Scientist: The target is a Pseudomonas antitoxin of the CcdA family, from a type II toxin-antitoxin system: MPVAYDSNAPKRDVIFTVNSDLLEQAAASGIDLSATLEKALFDALVLQQCEKWLEENRDVREAALRLWGDQARTIQWLTKPVRALNGKRPVNADTQDVLDFIGRLENGYCA

The starting binder is an antibody Fv: VH: EVKLLESGGGLVKPGGSLKLSCTASGIFFSKSLMSWVRQIPEKRLEWVASINKDNSKNYPDSVAGRFTISRDNVRNILYLQMSSLRSEDTALYYCARLQILDYWGQGTLVTVSS VL: DIVMTQAAFSNPVTLGTSASISCRSTKSLLDSFGEYVLYWYLQKPGQSPQLLIYQAYEQLSGVPNRFSSSGSGTDFTLRISRVEAEDVGVYYCAQNRERPMTFGGGTKLEIK

Modelled complex:
């Protein structure tokens, strides 16, 4: 199942220790610390989902690495909506549909 | 880290022959569709050859019968044998993997002139 | 062969404003899977071409979101919002709907 969260859920206070110089610079720049932390937490969960999904779908992992070159680029692709997959992110799409799409990209160019 | 490095370009007279090489590292070379693309300096790009992983080869009519693409999957080298060269073959020749995440070399210049 | 046509120059743009680059093909680029087999490349000065957009609409990973593509059939447009100095170069469209793969003549993006 794709990672998602209720952005309207009640917020809770949390306490962390952070480098004081970094914190002062971020505050002086008007950076919203809570929004930044929420984005970082969500991105970390998505990364874990993608890593697990690639491990569970090794045939897709191998094809994607041939096409995209490395795992970091593959994960970036897994999380972006694709028009050919009916607007779904590849990580949320049917695995065979993802394989078929990759296959068309590999075999349809300059051939 | 991907590297494609072309070599073998130079000056040649019309009717002459030249063999280009491209060394590849950092890609799944034997599983890749490899291509040669040429560019008249600061002008049009033209695809001139491709070779698939199954060794199938394709050329446009402009070079068919005169150019031969080949590969050495042990040494990861792509070749382009050019013969019956014409002045219109003058271009910068790129080695490339054109499978969406493109990798291109820097090009090697071929000049066909009397 | 499918001929790809582009104007040689865009209208010069001020940094931070948007630019549009048009591409036209002599034949529909729609394939049997309902996808347009059109690519957009940028060639920065002194560099080899780099892919920006594939399958007409799909942005390559790592390409800034300010690059987008629209169109269908035989007419396609690349749009660059908030043009930056690093966007200077020649933009090529290319098709691989049918062999031979062919490129447009390129459109040079100019900054005022």
């Amino acid at each position: 199942m794709p990672v998602a969260y209720d952005s309207n859920a009640p917020k809770r206070d949390v306490i962390f220790t952070v480098n004081s110089d970094l914190l002062e610079q971020a505050a002086a720049s008007g950076i919203d610390l809570s929004a930044t932390l929420e984005k970082a937490l969500f991105d970390a969960l998505v990364l874990q989902q993608c890593e697990k999904w690639l491990e569970e779908n090794r045939d897709v992992r191998e094809a994607a690495l041939r096409l995209w070159g490395d795992q970091a680029r593959t994960i970036q692709w897994l999380t972006k909506p694709v028009r050919a997959l009916n607007g779904k992110r590849p990580v949320n799409a049917d695995t065979q549909d993802v394989l078929d799409f990759i296959g068309r990209l590999e075999n349809g160019y300059c051939a | 880290e991907v590297k494609l490095l072309e070599s073998g370009g130079g000056l040649v007279k019309p009717g002459g022959s030249l063999k280009l090489s491209c060394t590849a590292s950092g890609i799944f070379f034997s599983k890749s569709l490899m291509s040669w693309v040429r560019q008249i300096p600061e002008k049009r790009l033209e695809w001139v050859a491709s070779i698939n992983k199954d060794n199938s080869k394709n050329y446009p009519d402009s070079v068919a019968g005169r150019f031969t693409i080949s590969r050495d999957n042990v040494r990861n080298i792509l070749y382009l044998q050019m013969s019956s060269l014409r002045s219109e073959d003058t271009a910068l020749y790129y080695c490339a993997r054109l499978q969406i995440l493109d990798y291109w070399g820097q090009g090697t210049l071929v000049t066909v002139s009397s | 062969d499918i001929v790809m046509t582009q104007a040689a120059f865009s209208n010069p743009v001020t940094l931070g404003t948007s630019a549009s680059i048009s591409c036209r093909s002599t034949k529909s680029l729609l394939d049997s899977f309902g996808e347009y087999v059109l690519y957009w490349y940028l060639q920065k000065p002194g560099q080899s071409p780099q892919l920006l957009i594939y399958q007409a609409y799909e942005q390559l990973s790592g390409v800034p979101n300010r690059f987008s593509s629209s169109g269908s059939g035989t007419d396609f447009t690349l749009r660059i919002s908030r043009v930056e100095a690093e966007d200077v170069g020649v933009y090529y469209c290319a098709q691989n709907r049918e062999r031979p793969m062919t490129f447009g003549g390129g459109t040079k993006l100019e900054i005022k």

Where do they meet?

Colleague: Around target Arg66 to Trp68, Arg73 to Ala84, and Arg104 to Ala111. I mark antibody residues HC or LC for heavy or light chain, numbered sequentially along each; unmarked residues are the target's. All structures and outcomes here are computed predictions, untested by experiment.

Scientist: What comes of swapping HC Arg97 to Met and LC Glu58 to Gln?

Colleague: HC Arg97 hydrogen-bonds to the backbone of Arg66 and Leu67; LC Glu58 bonds to the Arg83 backbone and touches Val82. The design scores below the start. No reliable pose emerges, so the cause is unclear.

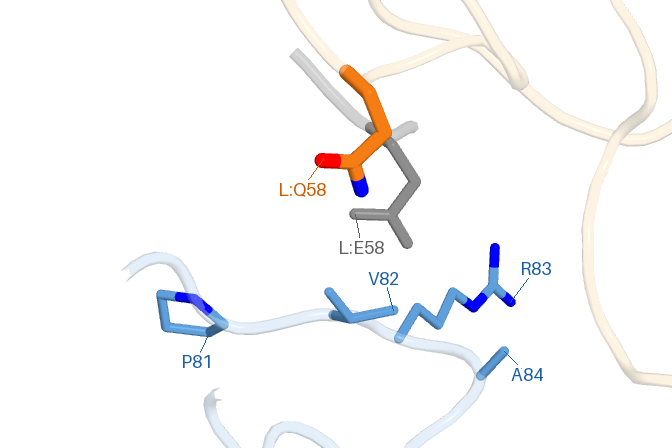
LC Glu58 to Gln near Val82 and Arg83, with the old side chain gray, the new one orange and target residues blue. Throughout, dashed lines are the polar contacts of just the one model drawn; only those that persist from model to model count as bonds in the text.

Scientist: And HC Gln99 to Ala?

Colleague: The glutamine hydrogen-bonds to the Glu106 backbone. This design scores level with the start, which stays. Alanine rests against Glu106, while HC Ile100 and LC Tyr39 lose contact with Tyr109.

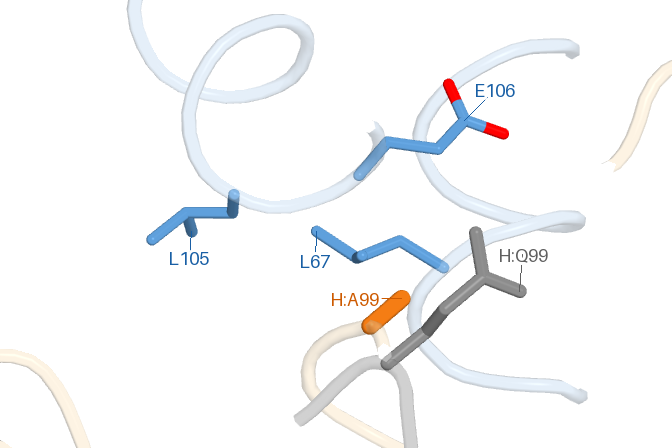
HC Gln99 to Ala beside Leu67, Leu105 and Glu106.

Scientist: What about LC Glu35 to Leu?

Colleague: The glutamate touches Ala84 and forms a salt bridge with Arg104. The swap is predicted to destabilize the complex. Leucine reaches both residues, but its packing probably cannot repay the lost charge pair.

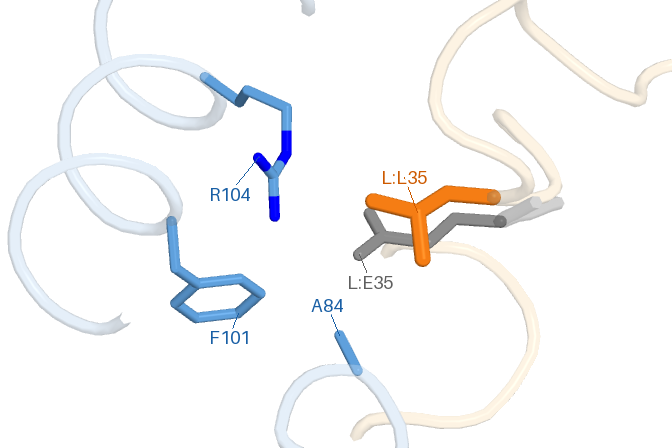
LC Glu35 to Leu among Ala84, Phe101 and Arg104.

Scientist: Suppose we combine HC Leu33 to Phe, LC Phe33 to Leu and LC Tyr54 to Arg?

Colleague: HC Leu33 touches Cys110, and LC Phe33 touches Arg104. LC Tyr54, a framework residue, lies against Trp68 and Leu105 and hydrogen-bonds to Trp77. This is a far poorer predicted binder than the start, with no dependable pose. A charge may suit that hydrophobic patch badly, though no swap is isolated.

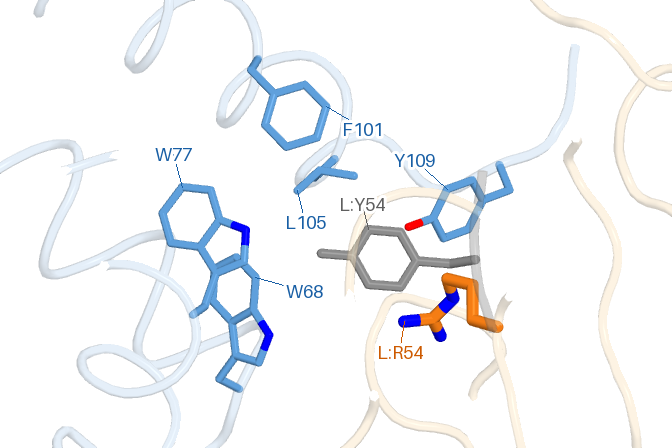
LC Tyr54 to Arg near Trp68, Trp77 and Leu105.

Scientist: How about HC Ser50 to Phe, LC Tyr54 to Phe and LC Asn96 to Met?

Colleague: All the old side chains make hydrogen bonds: HC Ser50 to the Cys110 backbone, LC Tyr54 to Trp77, and LC Asn96 to the backbone of Gly108 and Cys110. The calculation disfavors the design. LC Phe54 still meets Trp68 and Leu105, and the other two lean on Tyr109, but those bonds vanish, which may explain the cost.

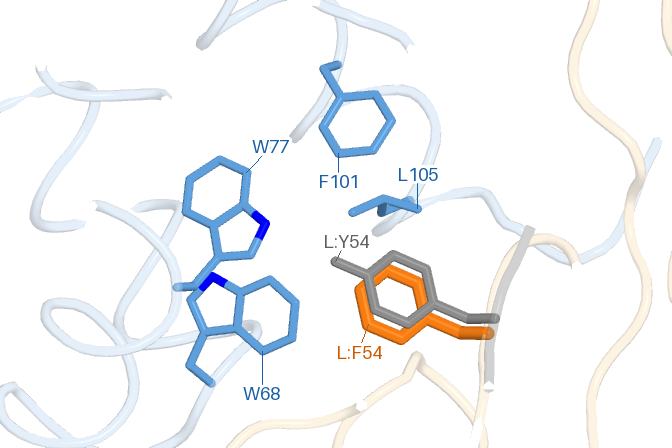
LC Tyr54 to Phe with Trp68, Trp77 and Leu105.

Scientist: HC Phe28 to Tyr with LC Tyr57 to His?

Colleague: The original rings lie against Arg66 and Arg83, respectively. The pair is computed to be unfavorable, and the pose is too uncertain to say why.

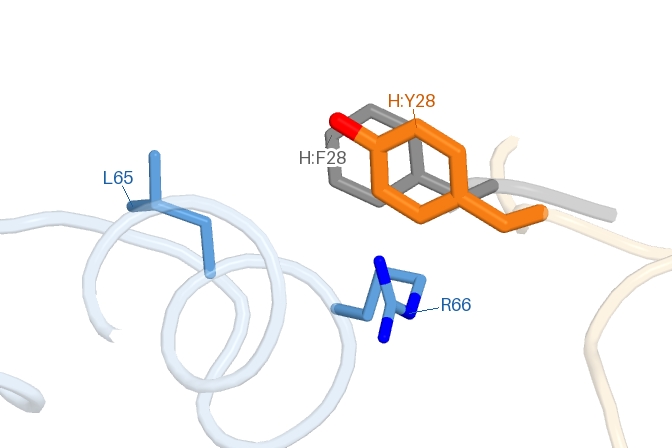
HC Phe28 to Tyr beside Leu65 and Arg66.

Scientist: What happens with HC Leu33 to Ile and LC Phe33 to His?

Colleague: These CDR1 residues touch Cys110 and Arg104, respectively. The design scores above the start and becomes the best design so far. LC His33 keeps the Arg104 contact, HC Ile33 only grazes the target, and HC Lys53 gains a hydrogen bond to Asn107. The benefit may come from the interface settling differently.

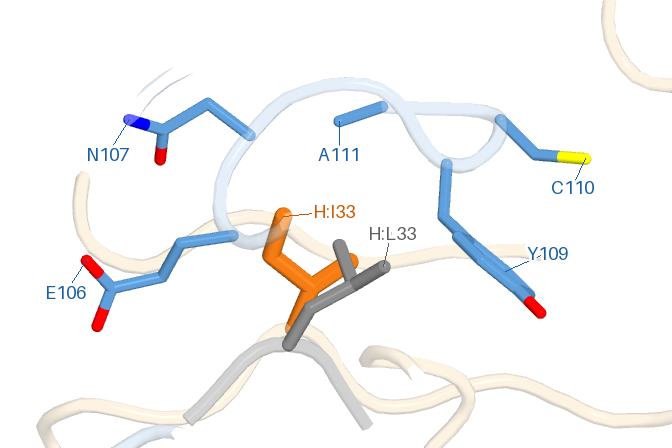
HC Leu33 to Ile near Asn107, Tyr109 and Cys110.

Scientist: On that background, what does HC Gln99 to Ala do?

Colleague: The glutamine still bonds to the Glu106 backbone. Here the swap is predicted to stabilize the complex and is carried forward. Alanine contacts Glu106, HC Lys31 meets Arg66, and HC Ile33 meets Asn107. A small residue may let its neighbors approach, but its earlier neutral result suggests that this depends on context.

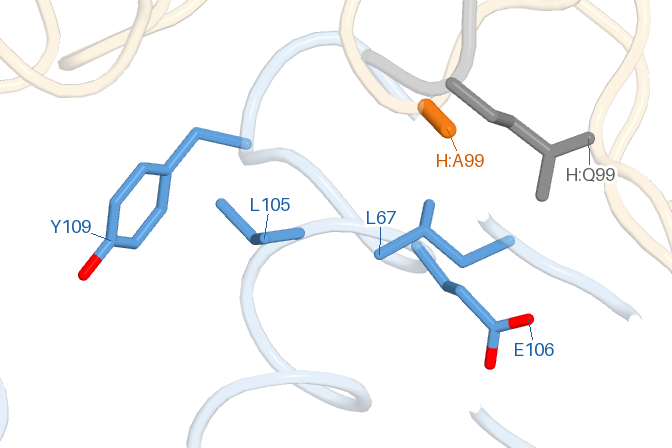
HC Gln99 to Ala with Leu105, Glu106 and Tyr109.

Scientist: And LC Asp31 to Ser plus LC Glu35 to Asp?

Colleague: In CDR1, LC Asp31 skims Tyr109, while LC Glu35 touches Ala84 and Phe101 and pairs with Arg104. The prediction hardly moves, so neither swap is kept. LC Ser31 contacts Tyr109, and LC Asp35 hydrogen-bonds to it while preserving the salt bridge. A shorter acid apparently suffices here.

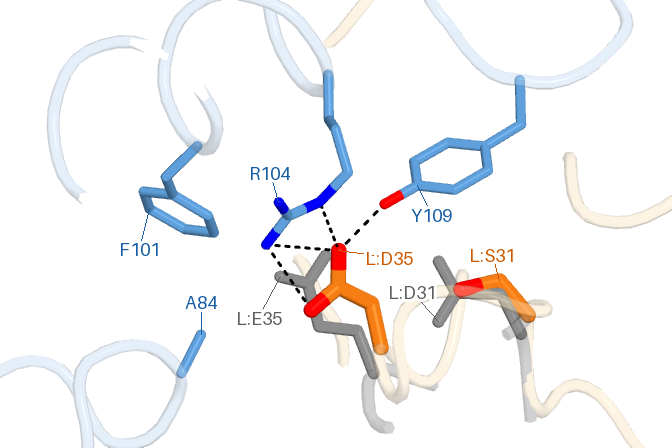
LC Glu35 to Asp and LC Asp31 to Ser near Arg104 and Tyr109.

Scientist: What of HC Tyr103 to Gly, LC Asp31 to Thr and LC Asn96 to Ser?

Colleague: HC Tyr103 hydrogen-bonds to Arg73 and the Trp68 backbone; the others make glancing contact around Tyr109. This roughly ties the best design so far and is set aside. The glycine has no lasting contact, but HC Asp102 gains a salt bridge with Arg73, LC Thr31 meets Tyr109, and LC Ser96 bonds backbone to backbone with Cys110. Gains may offset losses.

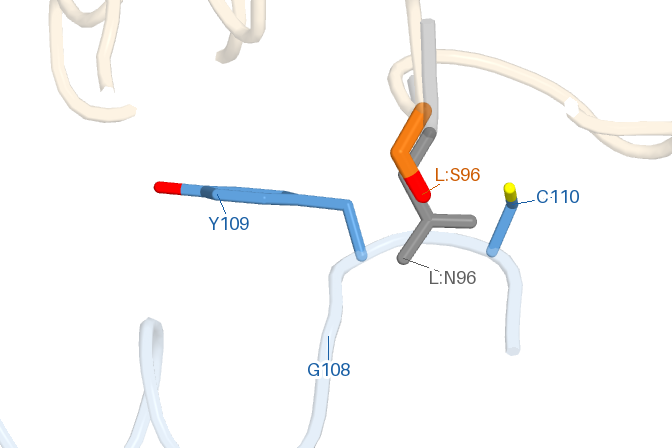
LC Asn96 to Ser beside Gly108, Tyr109 and Cys110.

Scientist: LC Tyr57 to Met alone?

Colleague: This CDR2 ring rests on Arg83. The swap gives a poorer predicted binder. Methionine still touches Arg83; elsewhere LC Asp31 gains a hydrogen bond to Tyr109 and HC Tyr103 loses its bond to Arg73. A ring may suit arginine's flat charged group better than a flexible chain does.

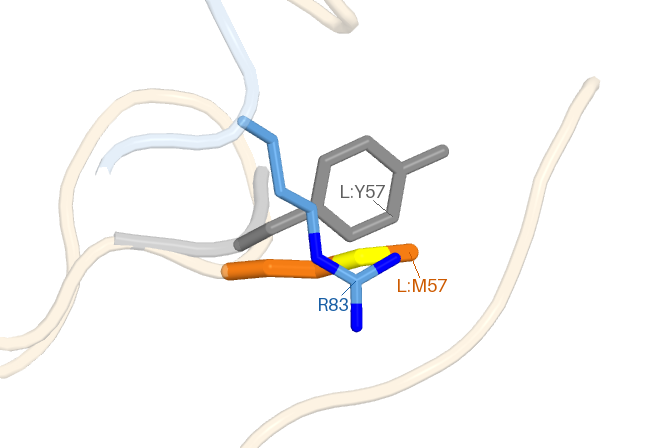
LC Tyr57 to Met beside Arg83.

Scientist: How do LC Glu35 to Trp and LC Leu60 to Asn fare?

Colleague: The glutamate pairs with Arg104, and the leucine touches Trp68. The design is computed to be about neutral and is not kept. LC Trp35 covers Ala84, Phe101 and Arg104, and LC Asn60 hydrogen-bonds to Arg73. LC Asp31 takes over the Arg104 salt bridge, perhaps supplying what the design with LC Leu35 lacks.

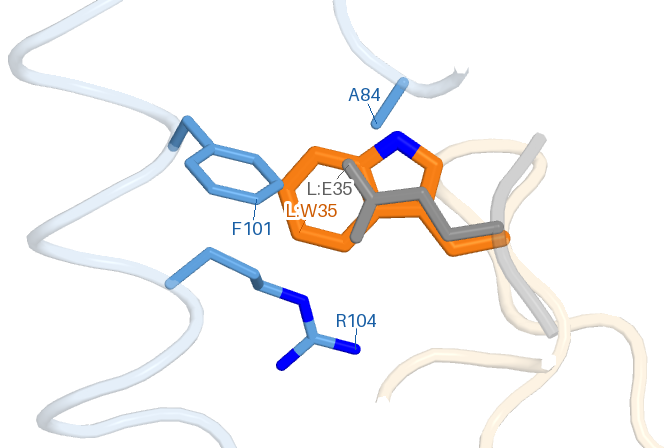
LC Glu35 to Trp among Ala84, Phe101 and Arg104.

Scientist: And LC Asp31 to Leu?

Colleague: The aspartate only brushes Tyr109. The calculation shows no clear preference, so it stays. Leucine sits against Tyr109, but LC His33 loses Arg104, possibly an even trade.

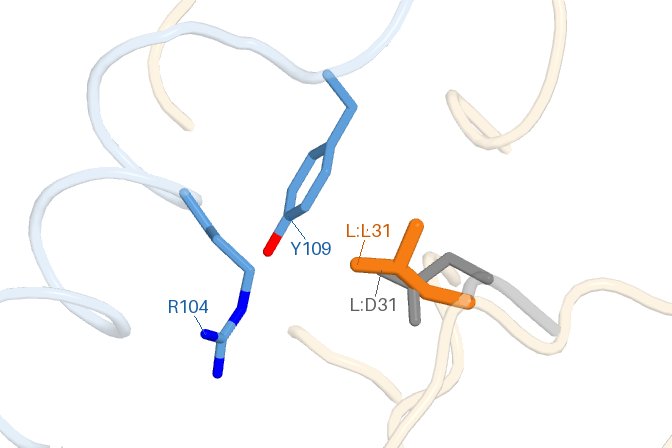
LC Asp31 to Leu near Arg104 and Tyr109.

Scientist: What about HC Asn58 to Trp and LC Arg99 to Trp?

Colleague: Both old residues lightly touch the target's end, at Cys110 and Ala111. The pair scores below the best design so far. HC Trp58 reaches Ala111, but LC Trp99 finds no stable partner. HC Lys53 and HC Tyr103 lose their bonds to Asn107 and Arg73, so the bulk may disturb the fit.

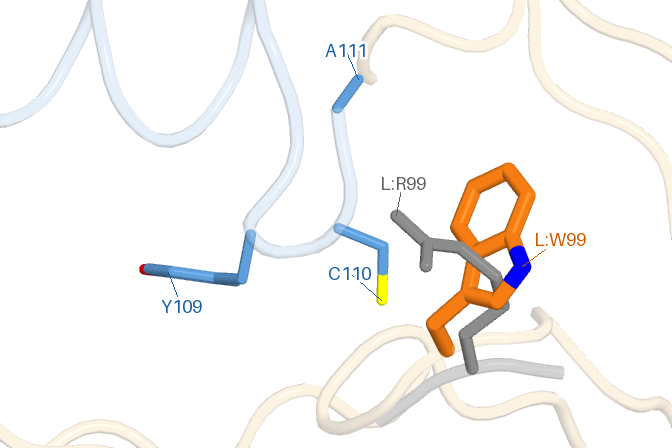
LC Arg99 to Trp near Tyr109, Cys110 and Ala111.

Scientist: LC Tyr54 to Arg together with LC Gln59 to Ser?

Colleague: The tyrosine sits among Trp68, Phe101 and Leu105 and bonds to Trp77; the glutamine bonds to Lys80. This is predicted to destabilize the complex greatly, and no trustworthy pose results. Both designs with LC Arg54 fall sharply, which points to charge in that patch without proving it.

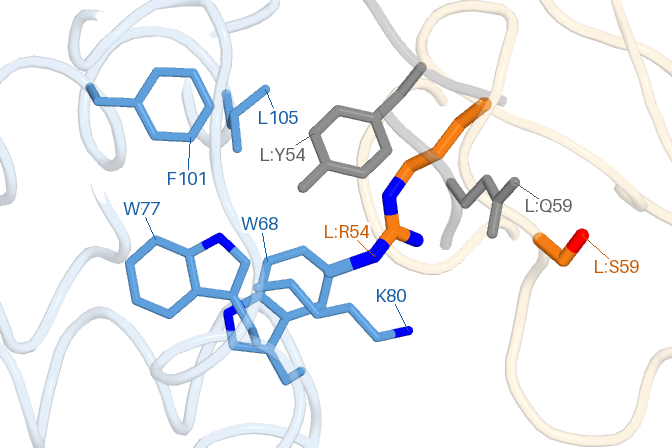
LC Tyr54 to Arg and LC Gln59 to Ser with Trp68, Trp77 and Lys80.

Scientist: And LC Glu35 to His with LC Tyr57 to Val?

Colleague: The old residues engage Arg104 and Arg83, respectively. The design is disfavored by the calculation. Histidine keeps only Ala84, valine still touches Arg83, and HC Lys53 loses its bond to Asn107. Losing the salt bridge and the ring could both matter, as the single swaps suggest.

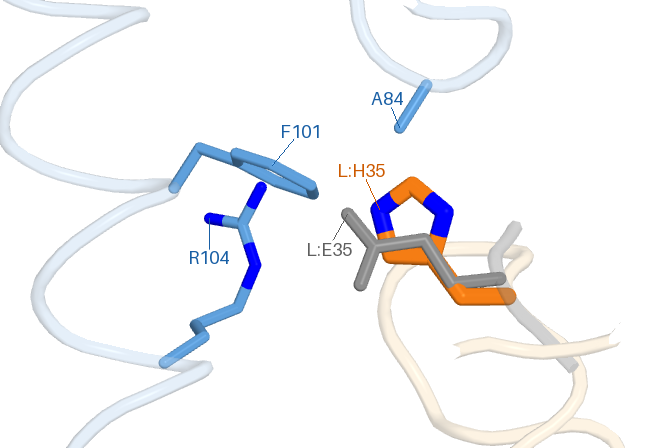
LC Glu35 to His among Ala84, Phe101 and Arg104.

Scientist: What follows from HC Asn58 to Phe, HC Leu98 to Asn and HC Asp102 to Asn?

Colleague: HC Asn58 grazes the target's end. In CDR3, HC Leu98 rests on Ala111, and HC Asp102 scarcely reaches Leu67 and Arg73. This is a better predicted binder, and all three swaps are kept. HC Phe58 has no persistent contact, HC Asn98 meets Leu67 and Glu106, and HC Asn102 bonds to the Leu67 backbone in place of HC Arg97. HC Lys53 lets go of Asn107, but HC Ala99 now bonds backbone to backbone with Leu105 and Glu106. A reseated CDR3 is the likely gain, though no single swap can claim it.

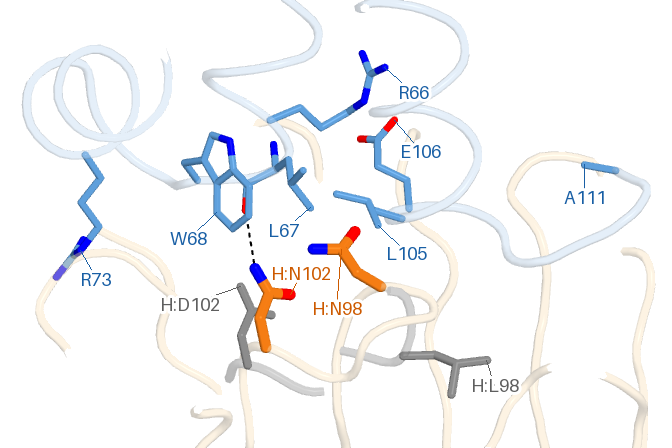
HC Leu98 to Asn and HC Asp102 to Asn near Leu67, Leu105 and Glu106.

Scientist: How about HC Ala99 to Ile, LC Tyr54 to Ala and LC Gln59 to Leu?

Colleague: HC Ala99 makes those backbone bonds, LC Tyr54 fills the hydrophobic patch, and LC Gln59 now just brushes Lys80. The combination is computed to be unfavorable. HC Ile99 spreads over Leu105 to Gly108 but loses the Leu105 bond. LC Ala54 hardly reaches Leu105, LC Leu59 holds nothing steadily, and HC Ile100 leaves Trp68. Uncovering the patch plausibly contributes.

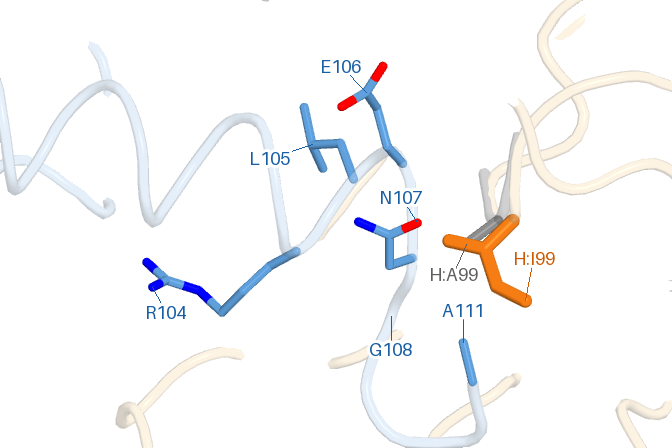
HC Ala99 to Ile beside Leu105, Glu106, Asn107 and Gly108.

Scientist: Which design is best overall?

Colleague: The one carrying HC Leu33 to Ile, HC Asn58 to Phe, HC Leu98 to Asn, HC Gln99 to Ala, HC Asp102 to Asn and LC Phe33 to His. It scores far above the start, with moderate confidence in its predicted interface: VH: EVKLLESGGGLVKPGGSLKLSCTASGIFFSKSIMSWVRQIPEKRLEWVASINKDNSKFYPDSVAGRFTISRDNVRNILYLQMSSLRSEDTALYYCARNAILNYWGQGTLVTVSS VL: DIVMTQAAFSNPVTLGTSASISCRSTKSLLDSHGEYVLYWYLQKPGQSPQLLIYQAYEQLSGVPNRFSSSGSGTDFTLRISRVEAEDVGVYYCAQNRERPMTFGGGTKLEIK

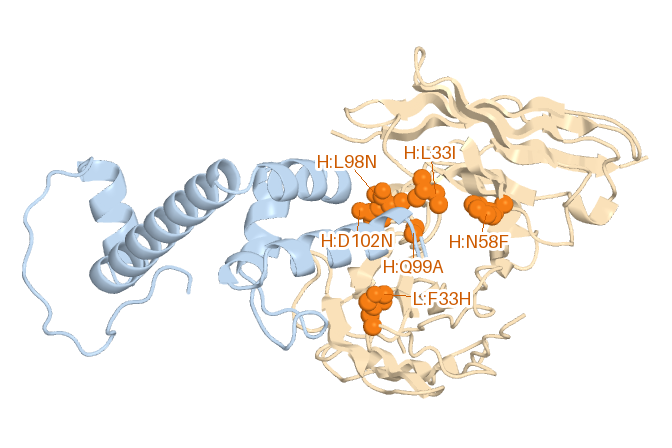
The whole final complex, with the target pale blue, the binder pale orange and side chains that differ from the start as orange spheres.

Scientist: So what does this target want from a binder?

Colleague: The predictions favor tyrosine at LC 54, covering Trp68, Phe101 and Leu105 while bonding to Trp77. They also favor tyrosine at LC 57 against Arg83, and an acid for Arg104, at LC 35 or possibly LC 31. In HC CDR3 they favor a loop that hydrogen-bonds to the target's backbone, with a small HC Ala99, hydrophobic HC Ile100 on Trp68 and Leu105, and neutral, polar HC Asn98 and HC Asn102. LC 31 tolerates several side chains while LC 35 is acidic.

They argue against leaving Arg104 without an acid or removing the LC Tyr57 ring. Less certainly, because those swaps come in groups, they disfavor charging or shrinking LC Tyr54, replacing HC Arg97, and crowding the target's end with tryptophans.